Engineer: The target is holo-[acyl-carrier-protein] synthase from Alphaproteobacteria: MNPVGLGFDLVDLERFRLLYGDSDPDTLCRVFTPHELEVTAAGADRWHRLAARWAVKEAVLKVLGGMQDGMSWTDIELRTAPDGSPSVKLHRGASAKAQSLGITSWLVSISHTDNTVGAVTIGAST

The starting antibody Fv, with its chains H: and L: each numbered sequentially, is: VH: QITLKESGPTLVKPTQTLTLTCTFSGFSLSTLGRGISWIRQPPGKALEWLALIYGLGYKYNNPSLKSRLTVTKDTSKNQVVLTMTNMDPVDTATYYCARRDYNYSFDYWGQGTLVTVSS VL: DIQMTQSPSSLSTSVGDRVTITCRASQGIDNWLAWYQQKPGKAPKLLIYEANKLQSGVASRFSGSGSGTDFTFTISSLQPEDVATYFCQQDDWSRSTFGQGTKLEIK

The two are predicted to dock like this:
């Protein structure tokens, strides 16, 4: 496995909550996939889990070289494997960009404090 | 055991509206990440995806047919309904409902129902 | 919209032979590809998901490989019951696109 790029992002939870806490469904759907919205829809920690997904999207975007024509935030999806571990899945324009960079796999790690969520991603080639 | 079954008319006249019901059992749309999709197959031709509805009500229609399609659900009855307006003979096909699994594949399918559109 | 180009369109081979069917996407789709078997008058049956993962209850002679734009479906040793049409499918969180199918026959 050969690393192609590394991305890192921090999200202030209070600020994230202010930006998205009263968002209508259309605004949330521009950023999060239906799967992401469904798996985070319930529970006291919903905003921590959404912020984690945002941090992952930003970290992945840094590896891809920034937002480009033909990409959207929903092209970058954080999934949970059956064992609960996080994984990055790409769609559409983001998948095409990753392929052009030779990226065939992603590593992701997420951590948080009471008020900050951080995500690191590595795009890698085999 | 997971099953899906399509029901509705098998013969429709041009310009009429088709309504098909998918009744499913062995799972609930209240579970995370699953949906019901409608897919059709004209005789001897490839499968064509029509619509998708998720448990929380997010809906997607094939853009080439978007204004003709409506998909709704009744979670308490384990039913999803497809409505397709302005039917034409080219819409003659077997119509399937299928479960969209967590991994975005279609892991269970109904047996299909042939809908013929002719005068 | 993503186009799926499947080849060959038909294939005739002998029991015990290795069968290879390919699918090409018009743009990168990561590993979001599934393979289906369809027998006449029946609904499709899922064989492979996420390019290379075998669906539960499917015989181990079926396999898939590839990522990005080029994908391969393989039957390691053809059996008489494998006569069918095989389709690839690209998916994402919303829409899906199917290949045109490969009709597999036994000589």
């Amino acid at each position: 496995m050969n690393p192609v790029g590394l991305g890192f992002d921090l999200v202030d939870l209070e600020r994230f909550r202010l930006l998205y806490g009263d968002s209508d469904p259309d605004t949330l759907c521009r950023v999060f996939t239906p799967h992401e919205l469904e798996v985070t829809a319930a529970g006291a920690d919903r905003w921590h889990r959404l912020a984690a997904r945002w941090a992952v999207k930003e970290a992945v975007l840094k590896v891809l070289g920034g937002m480009q024509d033909g990409m959207s935030w929903t092209d970058i999806e954080l999934r949970t494997a059956p064992d609960g571990s996080p994984s990055v899945k790409l769609h559409r324009g983001a998948s095409a960009k990753a392929q052009s960079l030779g990226i065939t796999s992603w590593l992701v790690s997420i951590s948080h404090t009471d008020n900050t969520v951080g995500a690191v991603t590595i795009g890698a080639s085999t | 055991q997971i099953t899906l079954k399509e029901s509705g008319p098998t013969l429709v006249k041009p310009t009429q509206t088709l309504t098909l019901t998918c009744t499913f059992s062995g799972f609930s749309l209240s579970t995370l990440g699953r949906g019901i999709s409608w897919i059709r197959q004209p005789p001897g031709k490839a499968l064509e995806w029509l619509a998708l509805i998720y448990g929380l009500g997010y809906k997607y229609n094939n853009p080439s047919l978007k204004s003709r399609l409506t998909v709704t659900k009744d979670t308490s009855k384990n039913q999803v309904v497809l409505t397709m307006t302005n039917m034409d003979p080219v819409d003659t096909a077997t119509y399937y409902c299928a479960r969209r699994d967590y991994n975005y594949s279609f892991d269970y399918w109904g047996q299909g129902t042939l809908v013929t559109v002719s005068s | 919209d993503i186009q799926m180009t499947q080849s060959p369109s038909s294939l005739s081979t002998s029991v015990g032979d290795r069968v290879t069917i390919t699918c090409r996407a018009s743009q990168g789709i990561d590993n979001w590809l599934a393979w289906y078997q369809q027998k006449p008058g029946k609904a499709p049956k899922l064989l492979i998901y996420e390019a290379n993962k075998l669906q539960s209850g499917v015989a181990s002679r079926f396999s898939g490989s590839g990522s990005g734009t080029d994908f391969t479906f393989t039957i390691s040793s053809l059996q008489p019951e494998d006569v069918a049409t095989y389709f690839c499918q690209q998916d994402d969180w919303s829409r899906s696109t199917f290949g045109q199918g490969t009709k597999l026959e036994i000589k």

Analyst: All structures and effects on binding here are a prediction model's estimates, not measurements.

Engineer: The first round changes G to E at H:33 and W to R at L:93. The glycine's backbone hydrogen-bonds to target E38. The tryptophan lies against target T33, P34, T74, H91 and R92 and bonds to T74's backbone. Would this be a step backward?

Analyst: Yes, predicted binding worsens greatly, and no reliable complex emerges. Crowding acidic E38 with another acid could hurt, as could losing the broad ring, but the effects cannot be separated.

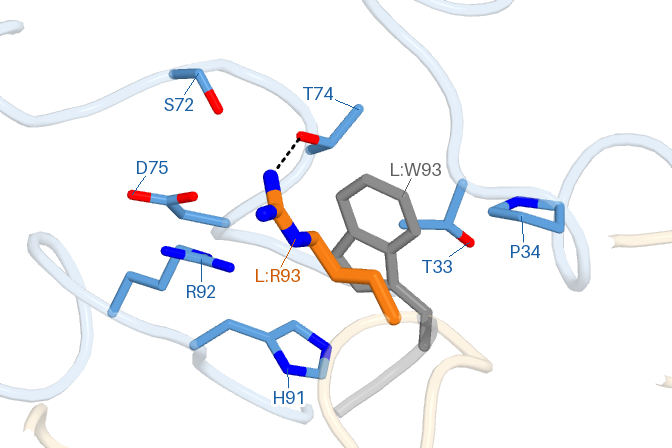
W to R at L:93 near target P34, T74 and H91, with the old side chain gray, the new one orange and target residues blue. Only one of the repeated predictions is pictured each time, with dashes for its possible hydrogen bonds; only those that persist from model to model count as bonds in the text.

Engineer: Next come L to I at H:32, which grazes target E38 and V39, and Y to I at H:104, which hydrogen-bonds to target E77 and R79 and rests against them and H91. Does the pair reduce affinity?

Analyst: Yes, modelled affinity falls sharply, and the binder's placement becomes uncertain. Isoleucine lacks tyrosine's ring and hydroxyl, a plausible cause, though H:32 may contribute.

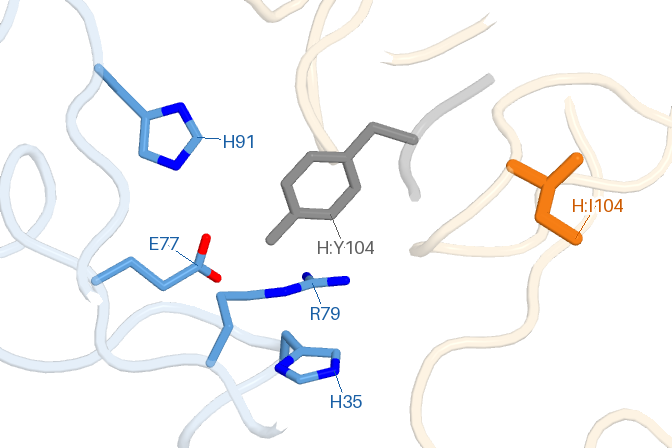
Y to I at H:104, overlaid on the earlier pose beside target E77, R79 and H91.

Engineer: Take Y to H at that same H:104, with W to Q at L:32, whose ring meets target K89 and H91 and bonds to H91 and L90's backbone. What is the predicted consequence?

Analyst: Decline, and a large one. There is no dependable structure to inspect, but both replacements are smaller and probably cover less of the surface around target H91.

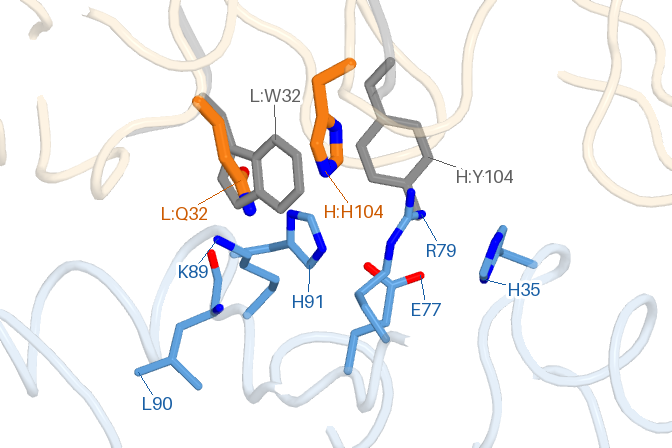
W to Q at L:32 and Y to H at H:104, overlaid on the earlier pose near target E77, K89 and H91.

Engineer: L:D30 hydrogen-bonds through its backbone to target S95. What is the expected affinity change for D to L there?

Analyst: A large decrease, with no convincing docking. Leucine could keep a backbone bond, so that contact does not explain it. The site may prefer a polar side chain.

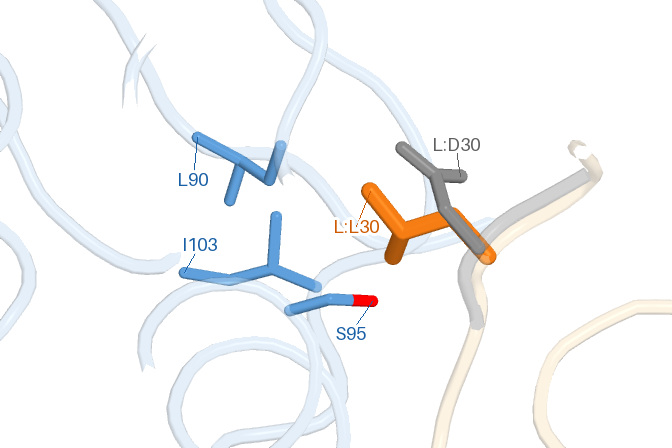
D to L at L:30, overlaid on the earlier pose near target L90 and S95.

Engineer: Still on the starting design, what consequence does N to D at H:103 have? The asparagine only brushes target R79.

Analyst: Predicted binding becomes stronger, making this the running best. Aspartate also just brushes R79, but its charge may complement the arginine. Elsewhere, L:D30 gains a bond to target L90's backbone, L:N31 bonds to K89, and L:D92 shifts its packing from H91 to R92.

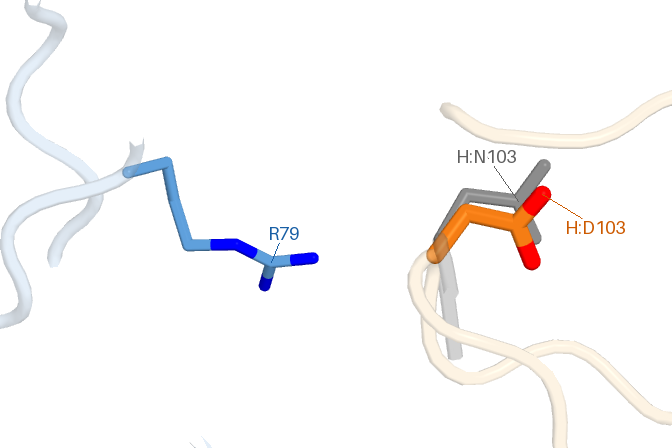
N to D at H:103 beside target R79.

Engineer: This round reverses that, D to N at H:103, and adds D to E at L:30, which now bonds to target L90 and S95. Is that a step backward?

Analyst: No, in the prediction it is more like standing still. Glutamate keeps those bonds and leans on L90, while H:Y102 gains packing against target H35 and R79, perhaps offsetting the reversal. The running best retains both aspartates.

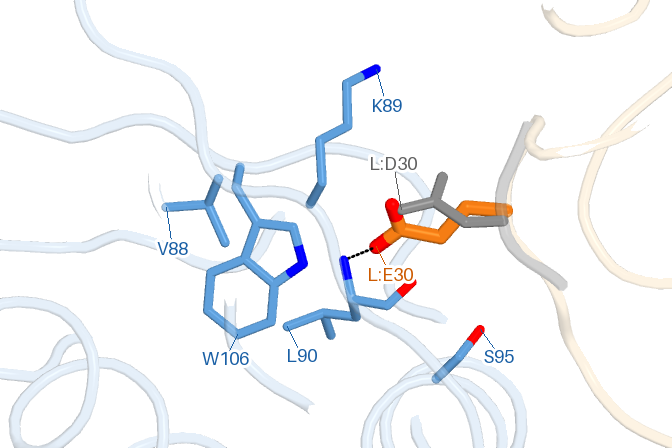
D to E at L:30 near target K89, L90 and S95.

Engineer: In the running best, H:Y104 bonds to target E77 and sits against E77 and H91. Does Y to H at H:104 alone reduce affinity?

Analyst: Yes, computed affinity drops steeply, leaving no trustworthy pose. An aromatic ring alone seems insufficient, and tyrosine's longer reach toward E77 probably matters.

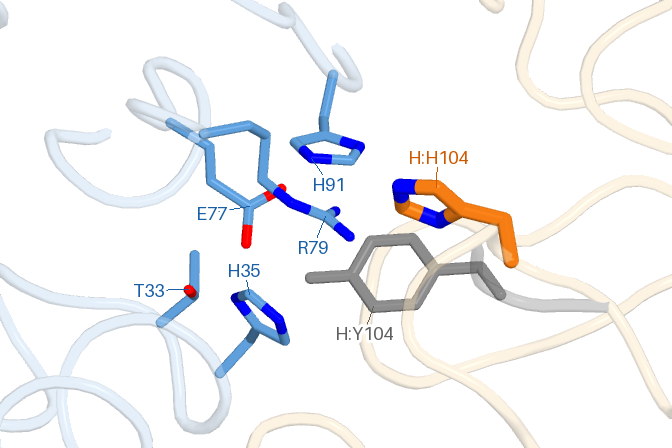
Y to H at H:104, overlaid on the earlier pose near target E77, R79 and H91.

Engineer: H:Y54 rests on target P34 and E38. Give me a verdict on the modelled effect of Y to K there.

Analyst: Decline. It is severe, and no clear binding arrangement remains. Lysine might seem a partner for E38, but it presumably cannot replace a flat ring against proline.

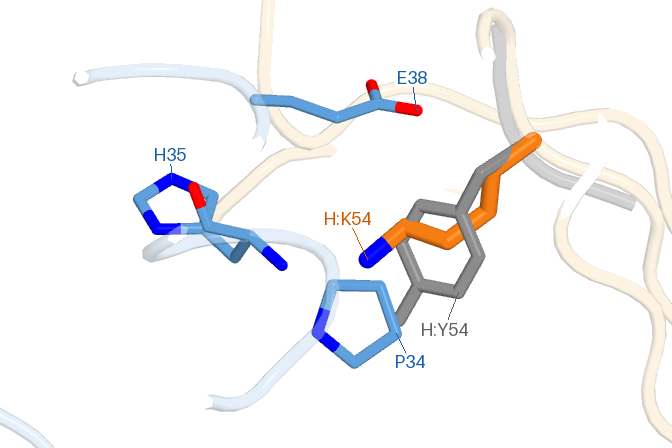
Y to K at H:54, overlaid on the earlier pose near target P34, H35 and E38.

Engineer: Now L to R at H:56 and G to Q at L:28. Their backbones bond to target E38 and S95 respectively, and the leucine also presses against E38. What affinity change is expected?

Analyst: A large decrease. The backbone bonds survive, arginine reaches target A41, and glutamine lies against S95 and Q99. However, H:Y58 loses target C29, H:Y104 loses H91, and L:D30 loses its L90 bond. The longer side chains may shift the binder off better contacts, though neither can be blamed individually.

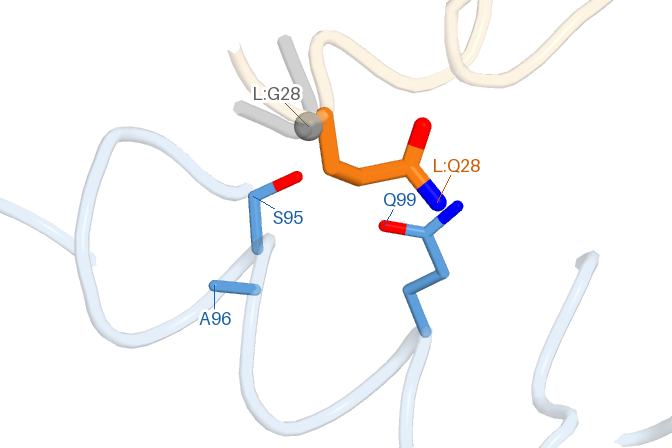
G to Q at L:28 near target S95, A96 and Q99.

Engineer: What follows from L to G at H:32 with Y to F at H:58? The leucine currently contacts target E38, and the tyrosine covers C29, P34, L37 and E38.

Analyst: Binding is predicted to strengthen, and both changes join the running best. Glycine hardly meets E38, while phenylalanine keeps the ring's contacts and adds target P25. That largely nonpolar patch may suit a ring without a hydroxyl, but either change could be responsible.

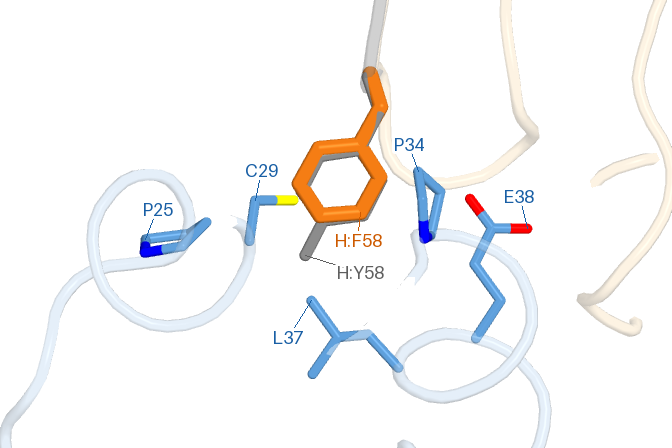
Y to F at H:58 among target P25, C29, P34 and L37.

Engineer: Would Y to I at H:54, with G to T at L:28, set the binder back? The tyrosine still lies on target P34 and E38, and the glycine's backbone bonds to S95.

Analyst: Yes, modelled binding is far worse, without a credible pose. Isoleucine may be a poor substitute for the ring, or L:28 may need glycine's small size and flexibility.

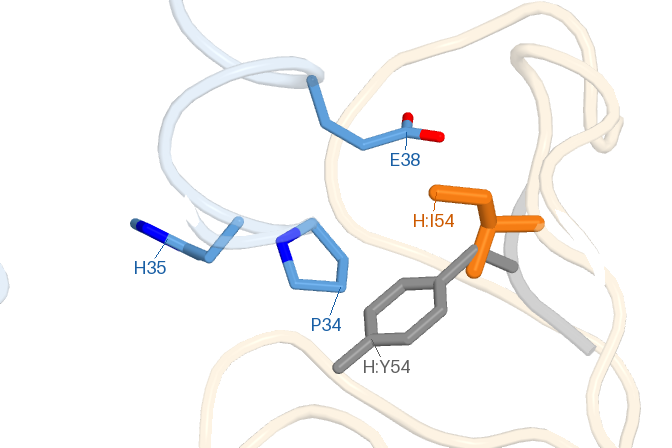
Y to I at H:54 near target P34, H35 and E38.

Engineer: L:D92 sits against target R92 and forms a salt bridge with it. Does D to E at L:92 reduce affinity?

Analyst: Yes, predicted affinity decreases greatly, and the new contacts cannot be assigned. The charge is unchanged, which suggests the site cannot accommodate the extra length.

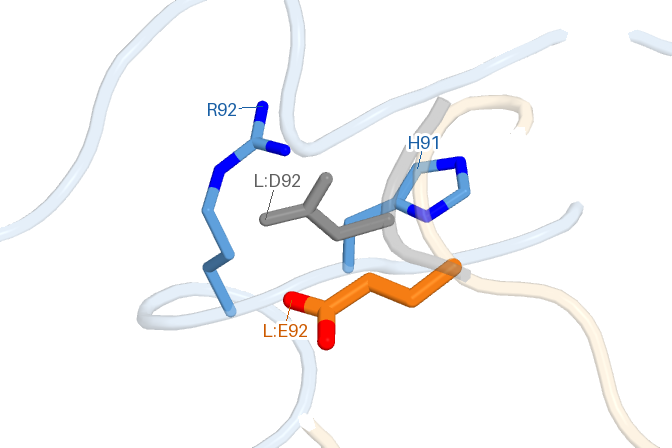
D to E at L:92 beside target H91 and R92.

Engineer: H:F58 touches target P25, C29, P34, L37 and E38. What effect is computed for F to W there?

Analyst: None. Tryptophan ranks about level and covers the same residues, so this patch apparently accepts either ring. The running best keeps phenylalanine.

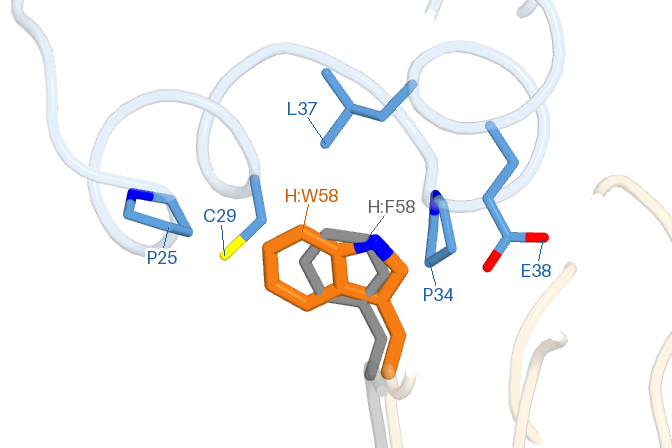
F to W at H:58 among target P25, C29, P34 and L37.

Engineer: H:Y102 bonds through its backbone to target R79. What is the expected affinity change for Y to E there?

Analyst: A large increase, so the change enters the running best. Glutamate preserves the backbone bond and adds a hydrogen bond to target H35. The ring apparently contributed little, whereas an acid can accept that bond and may benefit from R79's positive charge.

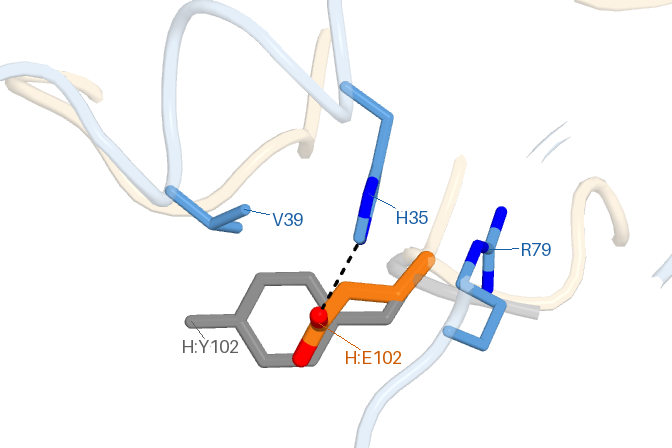
Y to E at H:102 near target H35, V39 and R79.

Engineer: L:W93 spans target T33, P34, T74 and H91 and bonds to T74's backbone. What does W to P there do to binding?

Analyst: Predicted binding becomes much weaker, with no settled complex. Proline offers neither the broad surface nor the hydrogen-bond donor, and it may also distort the loop.

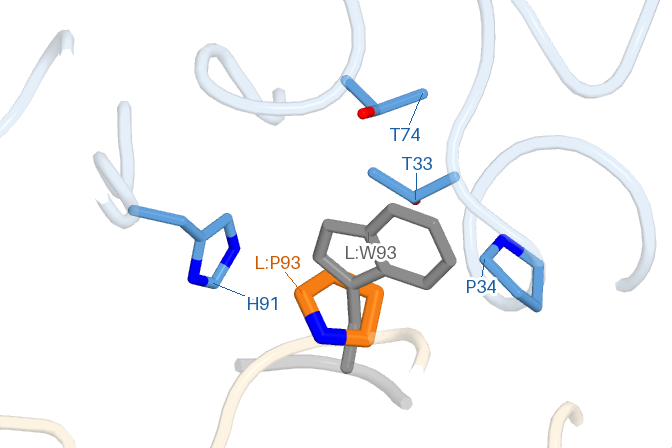
W to P at L:93 near target T33, P34, T74 and H91.

Engineer: L:D91 makes only glancing contact with target H91. Would D to E at L:91 be a step backward?

Analyst: Yes, computed binding worsens. Glutamate finds no lasting target contact. L:E50 gains a salt bridge to target K89, but L:N31 loses its K89 bond, L:D30 its L90 bond, and L:D92 its packing against R92. The longer side chain may disturb neighbouring loops.

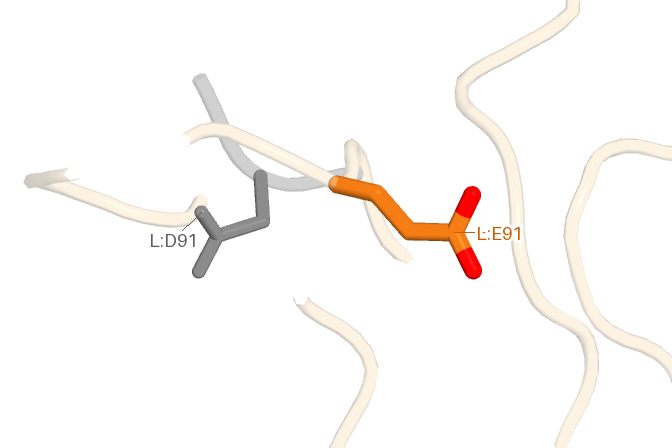
D to E at L:91, with no target residue close enough to be drawn.

Engineer: Which design ranks best overall?

Analyst: The one carrying L to G at H:32, Y to F at H:58, Y to E at H:102 and N to D at H:103. It is predicted to bind far better than the start: VH: QITLKESGPTLVKPTQTLTLTCTFSGFSLSTGGRGISWIRQPPGKALEWLALIYGLGFKYNNPSLKSRLTVTKDTSKNQVVLTMTNMDPVDTATYYCARRDEDYSFDYWGQGTLVTVSS VL: DIQMTQSPSSLSTSVGDRVTITCRASQGIDNWLAWYQQKPGKAPKLLIYEANKLQSGVASRFSGSGSGTDFTFTISSLQPEDVATYFCQQDDWSRSTFGQGTKLEIK

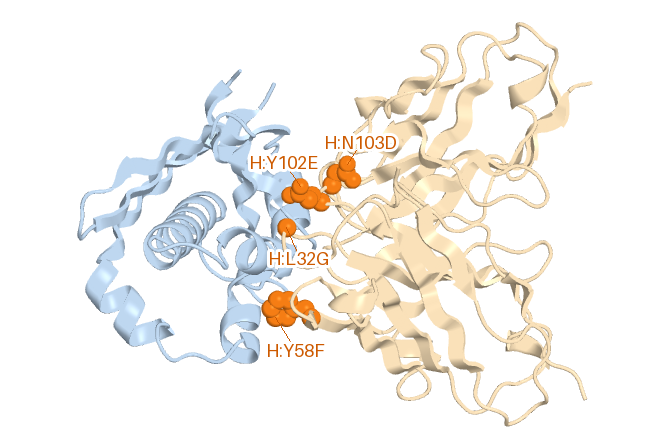
The final complex, with the target pale blue, the binder pale orange and side chains that differ from the start as orange spheres.

Engineer: What does this target want from a binder?

Analyst: The predictions favor aromatic rings around target P34 and H91. H:Y54, H:Y60 and phenylalanine or tryptophan at H:58 cover the P34 patch, H:Y104 and L:W32 meet H91, and L:W93 spans both. They also favor acids near the target's basic groups: glutamate at H:102 by H35 and R79, aspartate at H:103 near R79, and aspartate at L:92 against R92. Either acid seems acceptable at L:30, bonding to target L90's backbone.

Backbone bonds from H:G33, H:G55 and H:L56 hold target E38, and L:G28 holds S95. Larger residues at H:33, H:56 and L:28 fare poorly, though only paired changes support that. The predictions argue against replacing the rings at H:54, H:104 or L:93 with smaller or nonaromatic groups, putting leucine at L:30, or lengthening the aspartates at L:91 and L:92.